The target is an ester cyclase from Bacteroidota, or possibly one domain of it: MDIASLNKTVVKRFNSAFMEKADLKVLPEIVADDFINHTAAKMVSSDVAGLIRFIEILHGGFSEIKVDIHEMIAEGDLVATRKTIHAVHTGMIFGHAPTGKAVTFSVMDFVKLRGGKYIAHWGQNNVMEVIGQL

The starting design is an 80-residue minibinder: MAAELIRRFREADARFRRIAEGNPYTGAVRRTGRRFRRIARRYADDPGSEAELERQLRNALSVFEAWLELMRIEARERRR

Backbone model:
Amino acid sequence: MDIASLNKTVVKRFNSAFMEKADLKVLPEIVADDFINHTAAKMVSSDVAGLIRFIEILHGGFSEIKVDIHEMIAEGDLVATRKTIHAVHTGMIFGHAPTGKAVTFSVMDFVKLRGGKYIAHWGQNNVMEVIGQL
Amino acid sequence: MAAELIRRFREADARFRRIAEGNPYTGAVRRTGRRFRRIARRYADDPGSEAELERQLRNALSVFEAWLELMRIEARERRR
């Protein structure tokens, strides 16, 4: 299996174990200690502590989280993903009481990996726009 | 500054030493603790790089504390 295929497997695991299930035990296996999210949301840090806080916020406000990966392209140490995240608004988030609404977040991101672990992330998404319309 | 970060690290490291082995986060805590100590030694040896090394210490401490908190929660849950 080549490096691009191995890196895609890590990104799939990040989305299924971490994003969908909030399984924090995966983080030391697939995220490097020097990881930087270059586009981290303002309310979280850019390191792994920020990933932990982000997932706590997301899963605190939303349930039934499902990630649909539409395209995944790997070249060298980079993986680009276009995905949607589907969820139900079942908890308090940024002052919005639960509405029960189904929501969809659109996400495009790049990750850089080293030795099968994330070292950098850049992304664009509409998460805050969707939350602001609740 | 650096002295405050080193003090916080020593307090967090003392808490780490009280947690039983076999936790999924133990390796990450040890690894980031070694990283913090390595940067702290460089800080002491290179006064011309103080601002950058302080930023690296702050990052290493943040990550160490994050792994340690997950380790602590996991250890507590295993006792239930």
């Amino acid at each position: 299996m080549d490096i691009a295929s191995l890196n895609k497997t890590v990104v799939k695991r990040f989305n299924s174990a971490f994003m969908e299930k909030a399984d924090l035990k995966v983080l030391p296996e697939i995220v490097a200690d020097d990881f930087i999210n270059h586009t981290a949301a303002k309310m979280v840090s850019s390191d792994v502590a920020g990933l932990i806080r982000f997932i706590e916020i997301l899963h605190g406000g939303f349930s039934e989280i499902k990630v649909d990966i539409h395209e995944m392209i790997a070249e060298g140490d980079l993986v680009a993903t276009r995905k949607t995240i589907h969820a139900v608004h079942t908890g308090m988030i940024f002052g919005h009481a639960p509405t029960g609404k189904a929501v969809t977040f659109s996400v495009m991101d790049f990750v850089k990996l080293r030795g099968g672990k994330y070292i950098a992330h850049w992304g664009q998404n509409n998460v805050m726009e969707v939350i602001g319309q609740l | 500054m650096a002295a405050e970060l080193i003090r916080r690290f020593r307090e967090a490291d003392a808490r780490f030493r009280r947690i039983a082995e076999g936790n999924p986060y133990t390796g990450a805590v040890r690894r980031t603790g070694r990283r913090f100590r390595r940067i702290a030694r460089r800080y002491a040896d290179d006064p011309g790089s103080e601002a950058e090394l302080e930023r690296q210490l702050r990052n290493a401490l943040s990550v160490f504390e994050a792994w340690l908190e997950l380790m602590r929660i996991e250890a507590r849950e295993r006792r239930r």

The site on the target combines helix residues (L24, K25, L27, P28, V48, A49, I52 and E56), loop residues (V31, D33, D34, F35, I36 and D47) and K117 on a strand. It offers both oily surface and charged side chains, and the binder faces it with its second and third helices and a loop. All the structures here are computed, and every rise or fall in binding is a model's prediction rather than a measurement.

Each trial changes the best design so far, initially the starting design, and is compared with it. The changes are always to the binder.

Q: What does R31→K + T32→S + L70→I do?

A: Computed binding goes down sharply, and the model cannot place the binder with confidence. Before the changes, binder R31 forms a salt bridge with target D33, binder T32 touches that same aspartate, and binder L70 rests against target L24 and I52. Each swap is chemically mild, but together they alter both the polar and the oily parts of the interface. We can't tell which matters most, and none is kept.

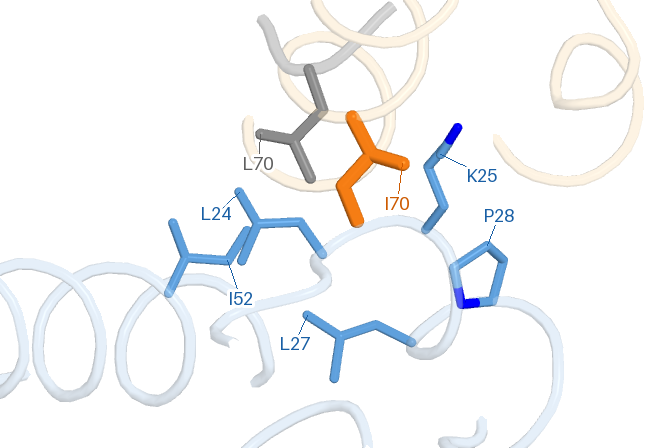
L70→I beside target L24, K25, L27, P28 and I52, with the old side chain in gray, the new one in orange and target residues in blue. These views use one predicted model apiece and draw its polar contacts as dashes; the description keeps to bonds found in a majority of the models.

Q: How about Y25→F?

A: This is predicted to diminish binding. Binder Y25, on the second helix, lies against target L24, K25 and P28 and hydrogen-bonds to the backbone of that lysine. Phenylalanine keeps the ring and its neighbors but lacks the hydroxyl, so the lost hydrogen bond is the likely cost. Tyrosine stays for now.

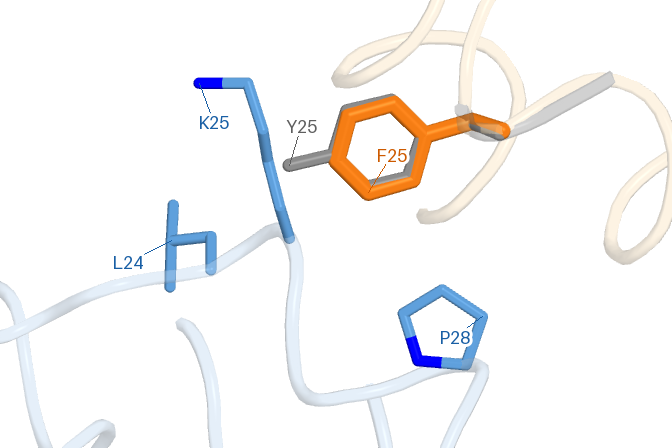
Y25→F with target L24, K25 and P28.

Q: What happens with N59→H?

A: Computed binding goes up. Binder N59, on the third helix, only grazes target I36 and D47. Histidine settles against target D34 and D47 and makes a hydrogen bond to the backbone of target F35. Its larger, polar ring seems well suited to reaching these acidic loops. The variant becomes the best design so far.

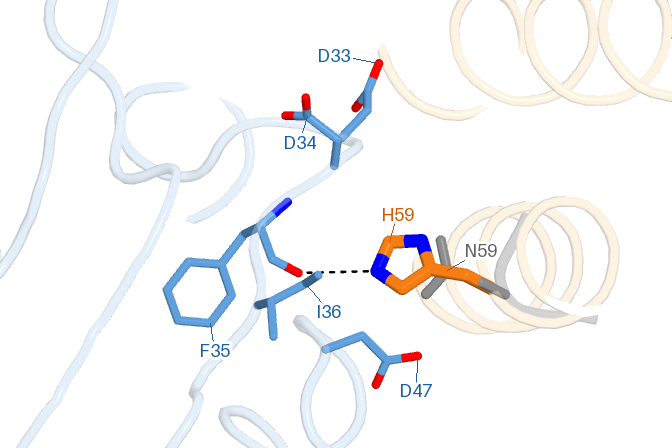
N59→H among target D33, D34, F35, I36 and D47.

Q: What comes of S62→Y + W67→L?

A: The pair is predicted to diminish binding greatly. On the binder's third helix, S62 had hydrogen-bonded to target D47, while W67 covered target L27, P28 and V48. Now the binder docks differently, with Y62 against target M108, D109, F110 and Q124, and L67 against target L78. Crowding at the serine's position, losing the large ring, or both could have undone the original fit. Neither change is retained.

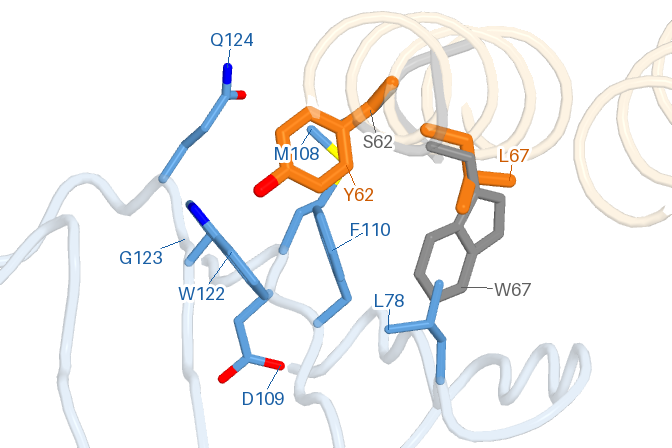
S62→Y + W67→L, with the two binders superimposed, near target L78, M108, D109, F110 and Q124.

Q: And Y25→L + S62→K?

A: Computed binding goes down steeply, with no reliable docking to inspect. Leucine removes the binder's ring over target L24, K25 and P28, along with its hydrogen bond. Lysine might look like a good partner for target D47, but it is much longer than the serine that bonded there. Either could be at fault, and both are dropped.

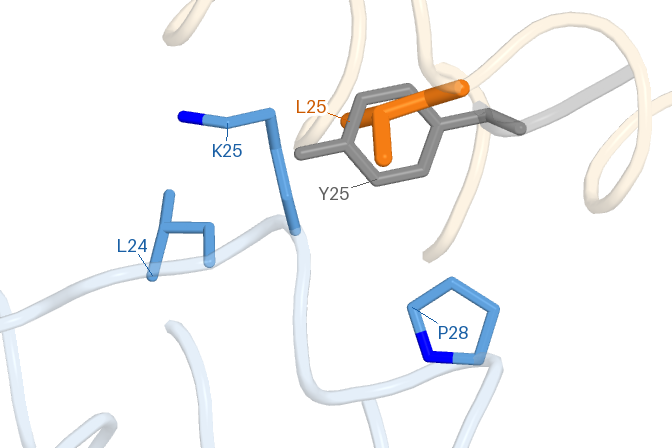
Y25→L next to target L24, K25 and P28.

Q: Where does Y25→F + W67→Y lead?

A: Together they are predicted to boost binding. Binder F25 again gives up the backbone hydrogen bond while staying against target L24, K25 and P28. Binder Y67 covers target L27, P28 and V48, as tryptophan did. Elsewhere, binder A28 now meets target P28, and binder R35 meets target D33.

Perhaps the smaller ring at 67 lets the second helix sit closer. Y25→F was unfavorable alone, which points toward W67→Y, but that trial came before N59→H and the tyrosine is not tested separately. Both changes carry forward.

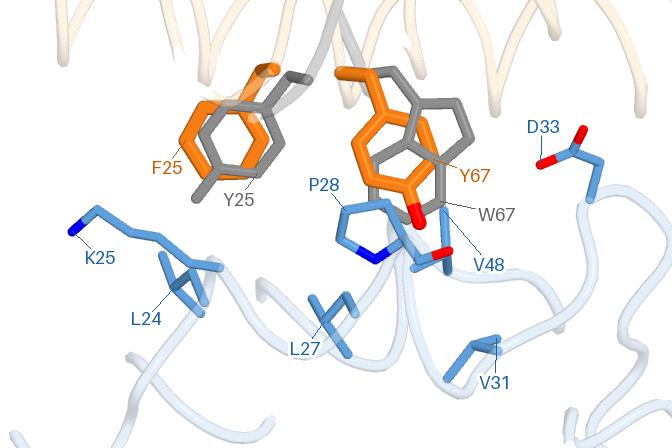
Y25→F + W67→Y with target L24, K25, L27, P28, V31, D33 and V48.

Q: What is the effect of P24→L + F25→I + Y67→F?

A: Computed binding goes down a long way, and the binder's placement becomes uncertain. The changes replace the binder's loop proline beside target K25, trade the ring at 25 for a branched side chain, and remove the hydroxyl at 67. All stay hydrophobic, so oiliness alone appears insufficient around target P28. The causes can't be separated, and the set is discarded.

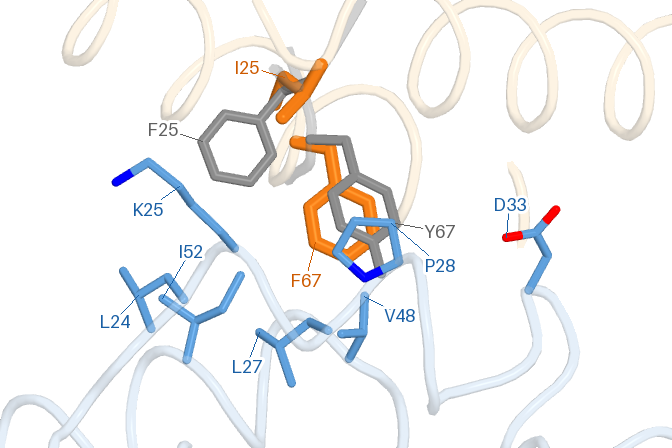
F25→I + Y67→F, overlaid on the earlier design's pose, with target L24, K25, L27, P28 and V48.

Q: How does M1→G + P24→A + I73→R fare?

A: Computed binding goes up. Binder position 1 has no steady contact with the target either way, and binder A24 touches target K25 just as proline did. The visible difference is on the third helix, where I73 had no lasting partner and R73 forms a salt bridge with target E56. That charge pair is a plausible explanation, though it isn't isolated. All three changes join the best design so far.

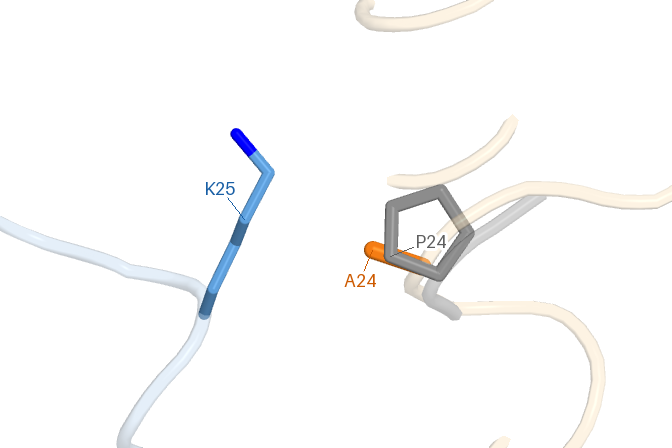
P24→A beside target K25.

Q: What about L70→W?

A: It is predicted to diminish binding markedly. Tryptophan keeps the leucine's contacts with target L24 and I52 and also reaches target E56. Across the interface, however, binder R35 loses both its contact with target D33 and a hydrogen bond it had been making to that residue's backbone. The bulky ring may shift the binder enough to loosen this other edge. Leucine stays.

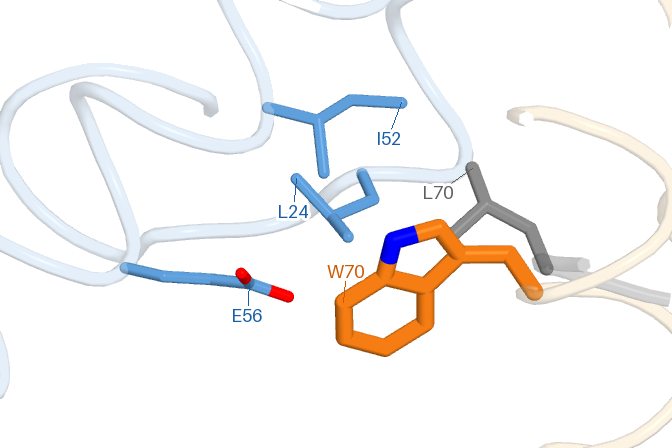
L70→W with target L24, I52 and E56.

Q: What follows from R35→V + V63→S + E74→F?

A: Computed binding goes down substantially, and each position gives something up. Binder R35 lay along target D33 and D34 with a backbone hydrogen bond, whereas valine hardly reaches D33. Binder V63 nestled against target D47 and V48, which serine only brushes. Binder E74 had a salt bridge with target K25, and phenylalanine finds no steady partner. Any of these losses could contribute, and the original residues remain.

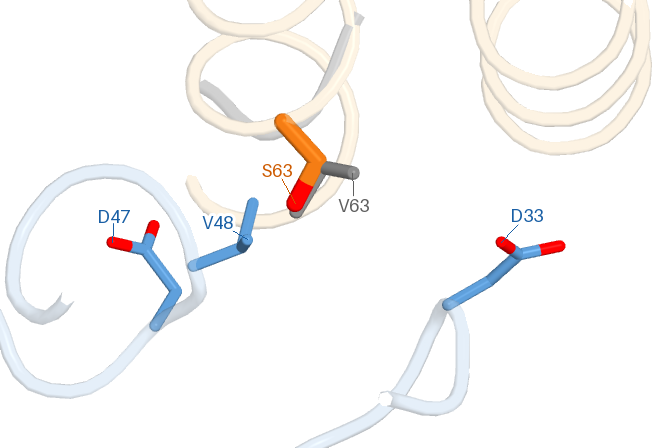
V63→S near target D33, D47 and V48.

Q: What does R30→E do?

A: Computed binding stays about level. Position 30 is on the binder's second helix, but neither arginine nor glutamate makes steady contact with the target, which probably explains why a full charge reversal is tolerated. The change is not adopted.

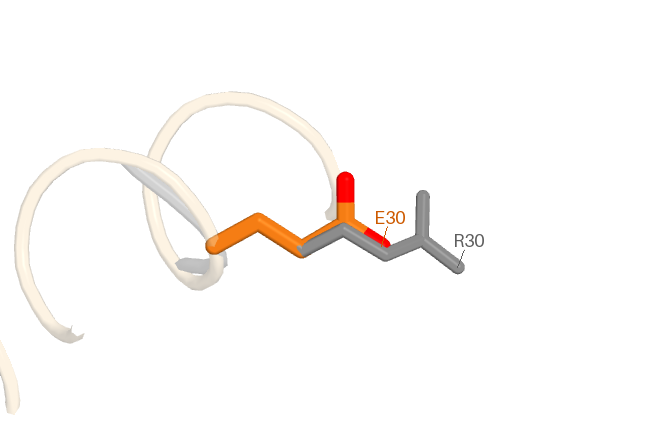
R30→E, with no target residue near enough to be shown.

Q: How does F25→W + L70→F turn out?

A: These changes are predicted to diminish binding considerably. Binder W25 still meets target L24, K25 and P28, and binder F70 still meets target L24 and I52. The larger side chains gain no new partners, while binder R35 loses its hydrogen bond to the backbone of target D33. Extra bulk may be disturbing the fit, though this pair alone can't say where. Neither is kept.

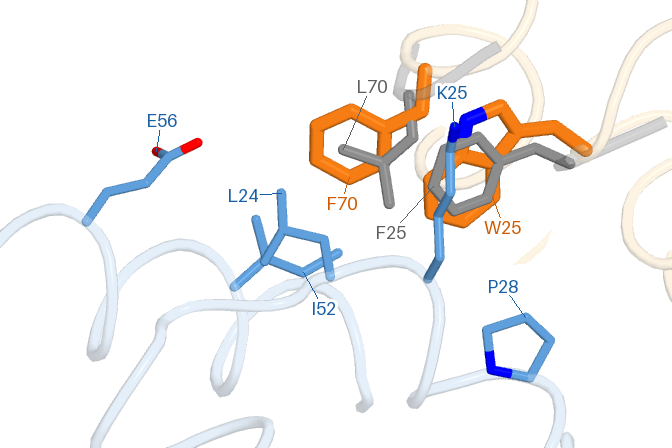
F25→W + L70→F with target L24, K25, P28, I52 and E56.

Q: And L70→F by itself?

A: Computed binding again goes down sharply. Phenylalanine touches target L24 and I52 as leucine does, yet the hydrogen bond from binder R35 to the backbone of target D33 disappears. So this change suffices for a large drop, leaving the effect of F25→W unresolved. As with tryptophan at 70, a ring seems to fit poorly in a space that suits leucine, which is retained.

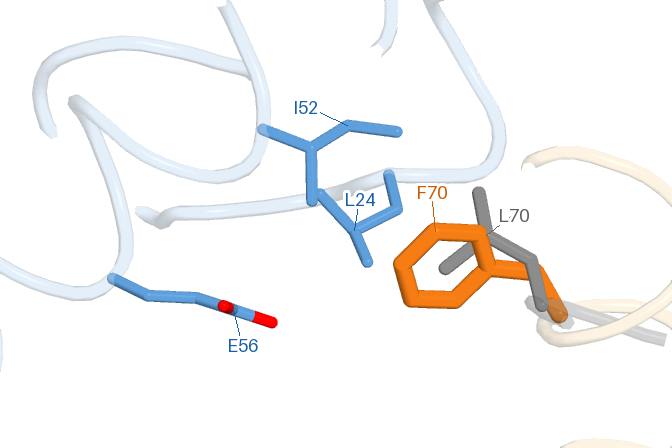
L70→F beside target L24, I52 and E56.

Q: What happens with R31→Y?

A: The model expects it to diminish binding by a wide margin. Tyrosine still touches target D33 but cannot form the arginine's salt bridge, and neighboring binder T32 loses contact with that aspartate too. The change does remove a positive charge close to target K117, but any relief from repulsion is apparently outweighed by what is lost at D33. Arginine stays.

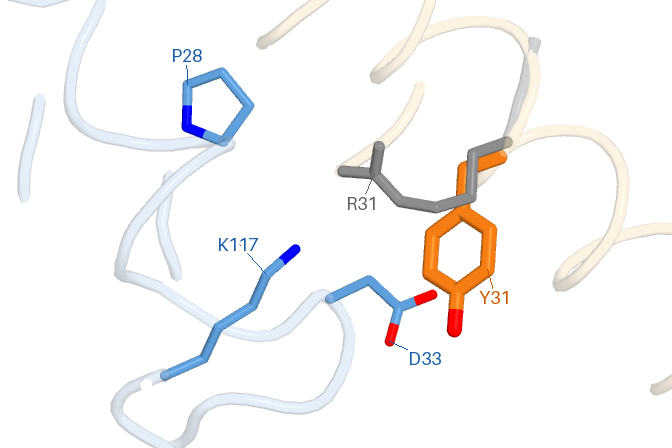
R31→Y with target P28, D33 and K117.

Q: What comes of T32→N + I39→L?

A: Computed binding is essentially unchanged. Binder N32 keeps the threonine's contact with target D33 and adds a hydrogen bond to it, while binder A28 slips away from target P28. Binder position 39 has no steady target contact with either side chain. The gain and loss may cancel, or both may be minor. The best design so far stands.

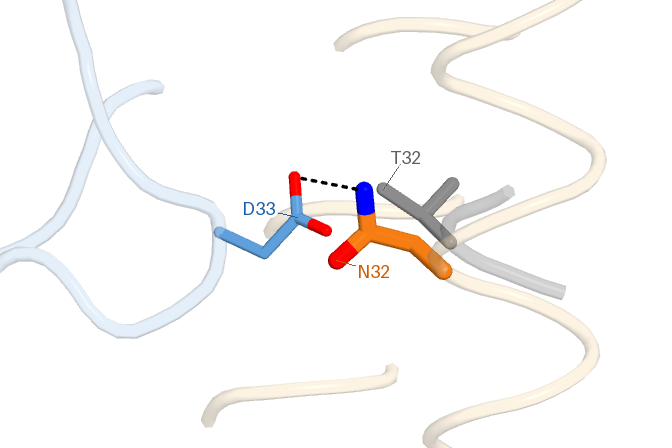
T32→N next to target D33.

Q: How about A24→E + F25→L + R31→E?

A: Computed binding goes down heavily, and the model finds no dependable arrangement for the pair of proteins. Binder E24 could in principle attract target K25. But L25 removes the binder's ring beside target L24, K25 and P28, and E31 replaces the salt bridge to target D33 with a like charge. That reversal is a natural suspect given R31→Y, although the blame can't be assigned. None of these carries forward.

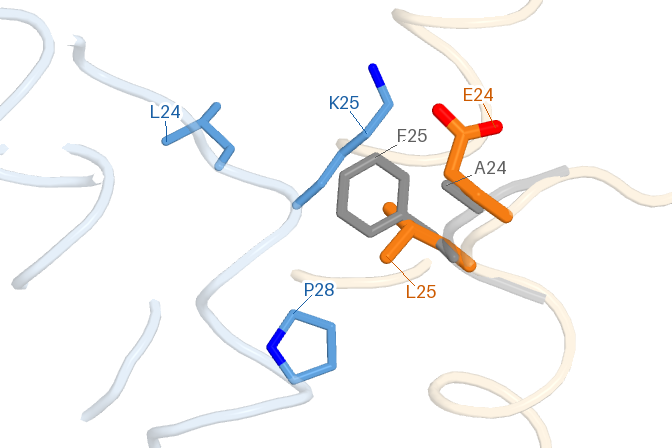
A24→E + F25→L, overlaid on the earlier design's pose, with target L24, K25 and P28.

Q: What is the effect of Y67→F + L70→Q?

A: The combination is predicted to diminish binding strongly. Binder F67 keeps the contacts with target L27, P28 and V48, but polar Q70 makes only glancing contact with oily target L24 and I52. Binder R35 also loses its hydrogen bond to the backbone of target D33, and binder E74 loses its salt bridge with target K25. Poor packing at 70 is a reasonable explanation, though the missing hydroxyl at 67 may contribute. Both changes are set aside.

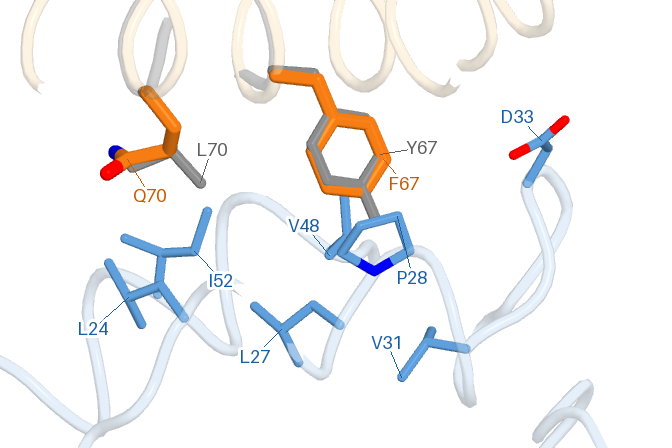
Y67→F + L70→Q among target L24, L27, P28, V48 and I52.

Q: What does A28→P do?

A: Computed binding holds roughly steady. The binder's new proline touches target P28 just as alanine did. Proline often disrupts helices, but this position is near the start of the second helix, where it may be easier to accommodate. Alanine is kept.

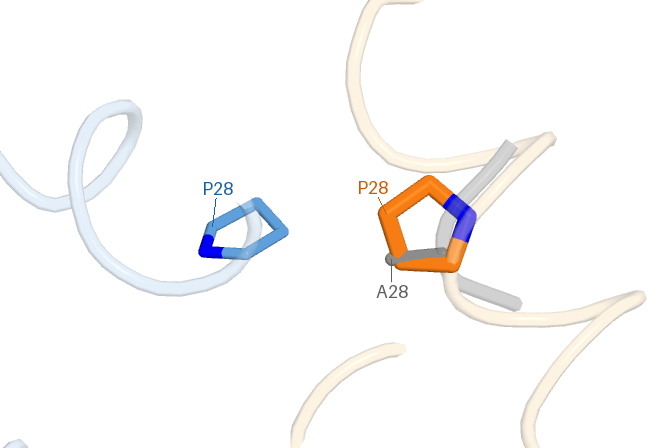
A28→P beside target P28.

The best design overall carries M1→G + P24→A + Y25→F + N59→H + W67→Y + I73→R. It has a confidently modelled interface and is predicted to bind far better than the starting design.

Its sequence is: GAAELIRRFREADARFRRIAEGNAFTGAVRRTGRRFRRIARRYADDPGSEAELERQLRHALSVFEAYLELMRREARERRR

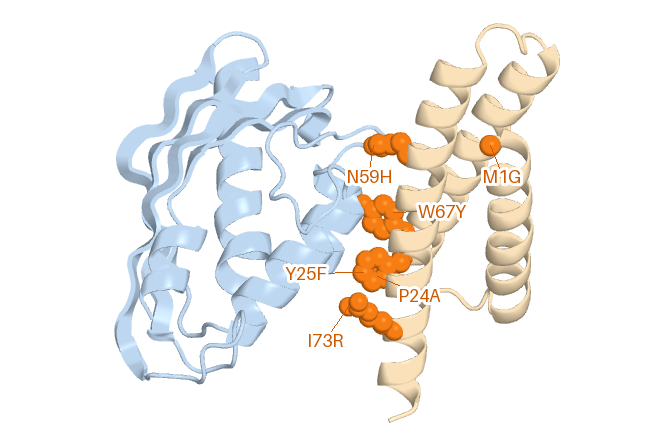
The whole final complex, with the target in pale blue, the binder in pale orange and the side chains that differ from the start as orange spheres.

So what does this target want from a binder? On its oily surface, the predictions favor a close fit over sheer bulk. Binder F25 and Y67 provide rings around target P28, with F25 reaching target L24 and K25, and Y67 reaching target L27 and V48. Binder V63 and A66 add small hydrophobic contacts at target V48 and A49. Against target L24 and I52, leucine is the favored residue at binder position 70.

Around that surface, the predictions favor complementary charges and hydrogen bonds. Binder R31 pairs with target D33, while binder R35 and H59 bond to the backbone of target D33 and F35. The small binder S62 bonds to target D47, binder R73 pairs with target E56, and binder E74 pairs with target K25. Single changes support H59, R31 and L70 most directly, while the case for the others rests on contacts and combined changes.

The clearest things to avoid are a large ring at binder position 70 and loss of the positive charge at 31. Non-aromatic residues at 25 or 67 and big ones at 62 also deserve caution, though they appear only in combinations. Binder positions 28, 30, 32 and 39 accept the replacements tried in trials with little change in predicted binding, so they look like the places with more freedom.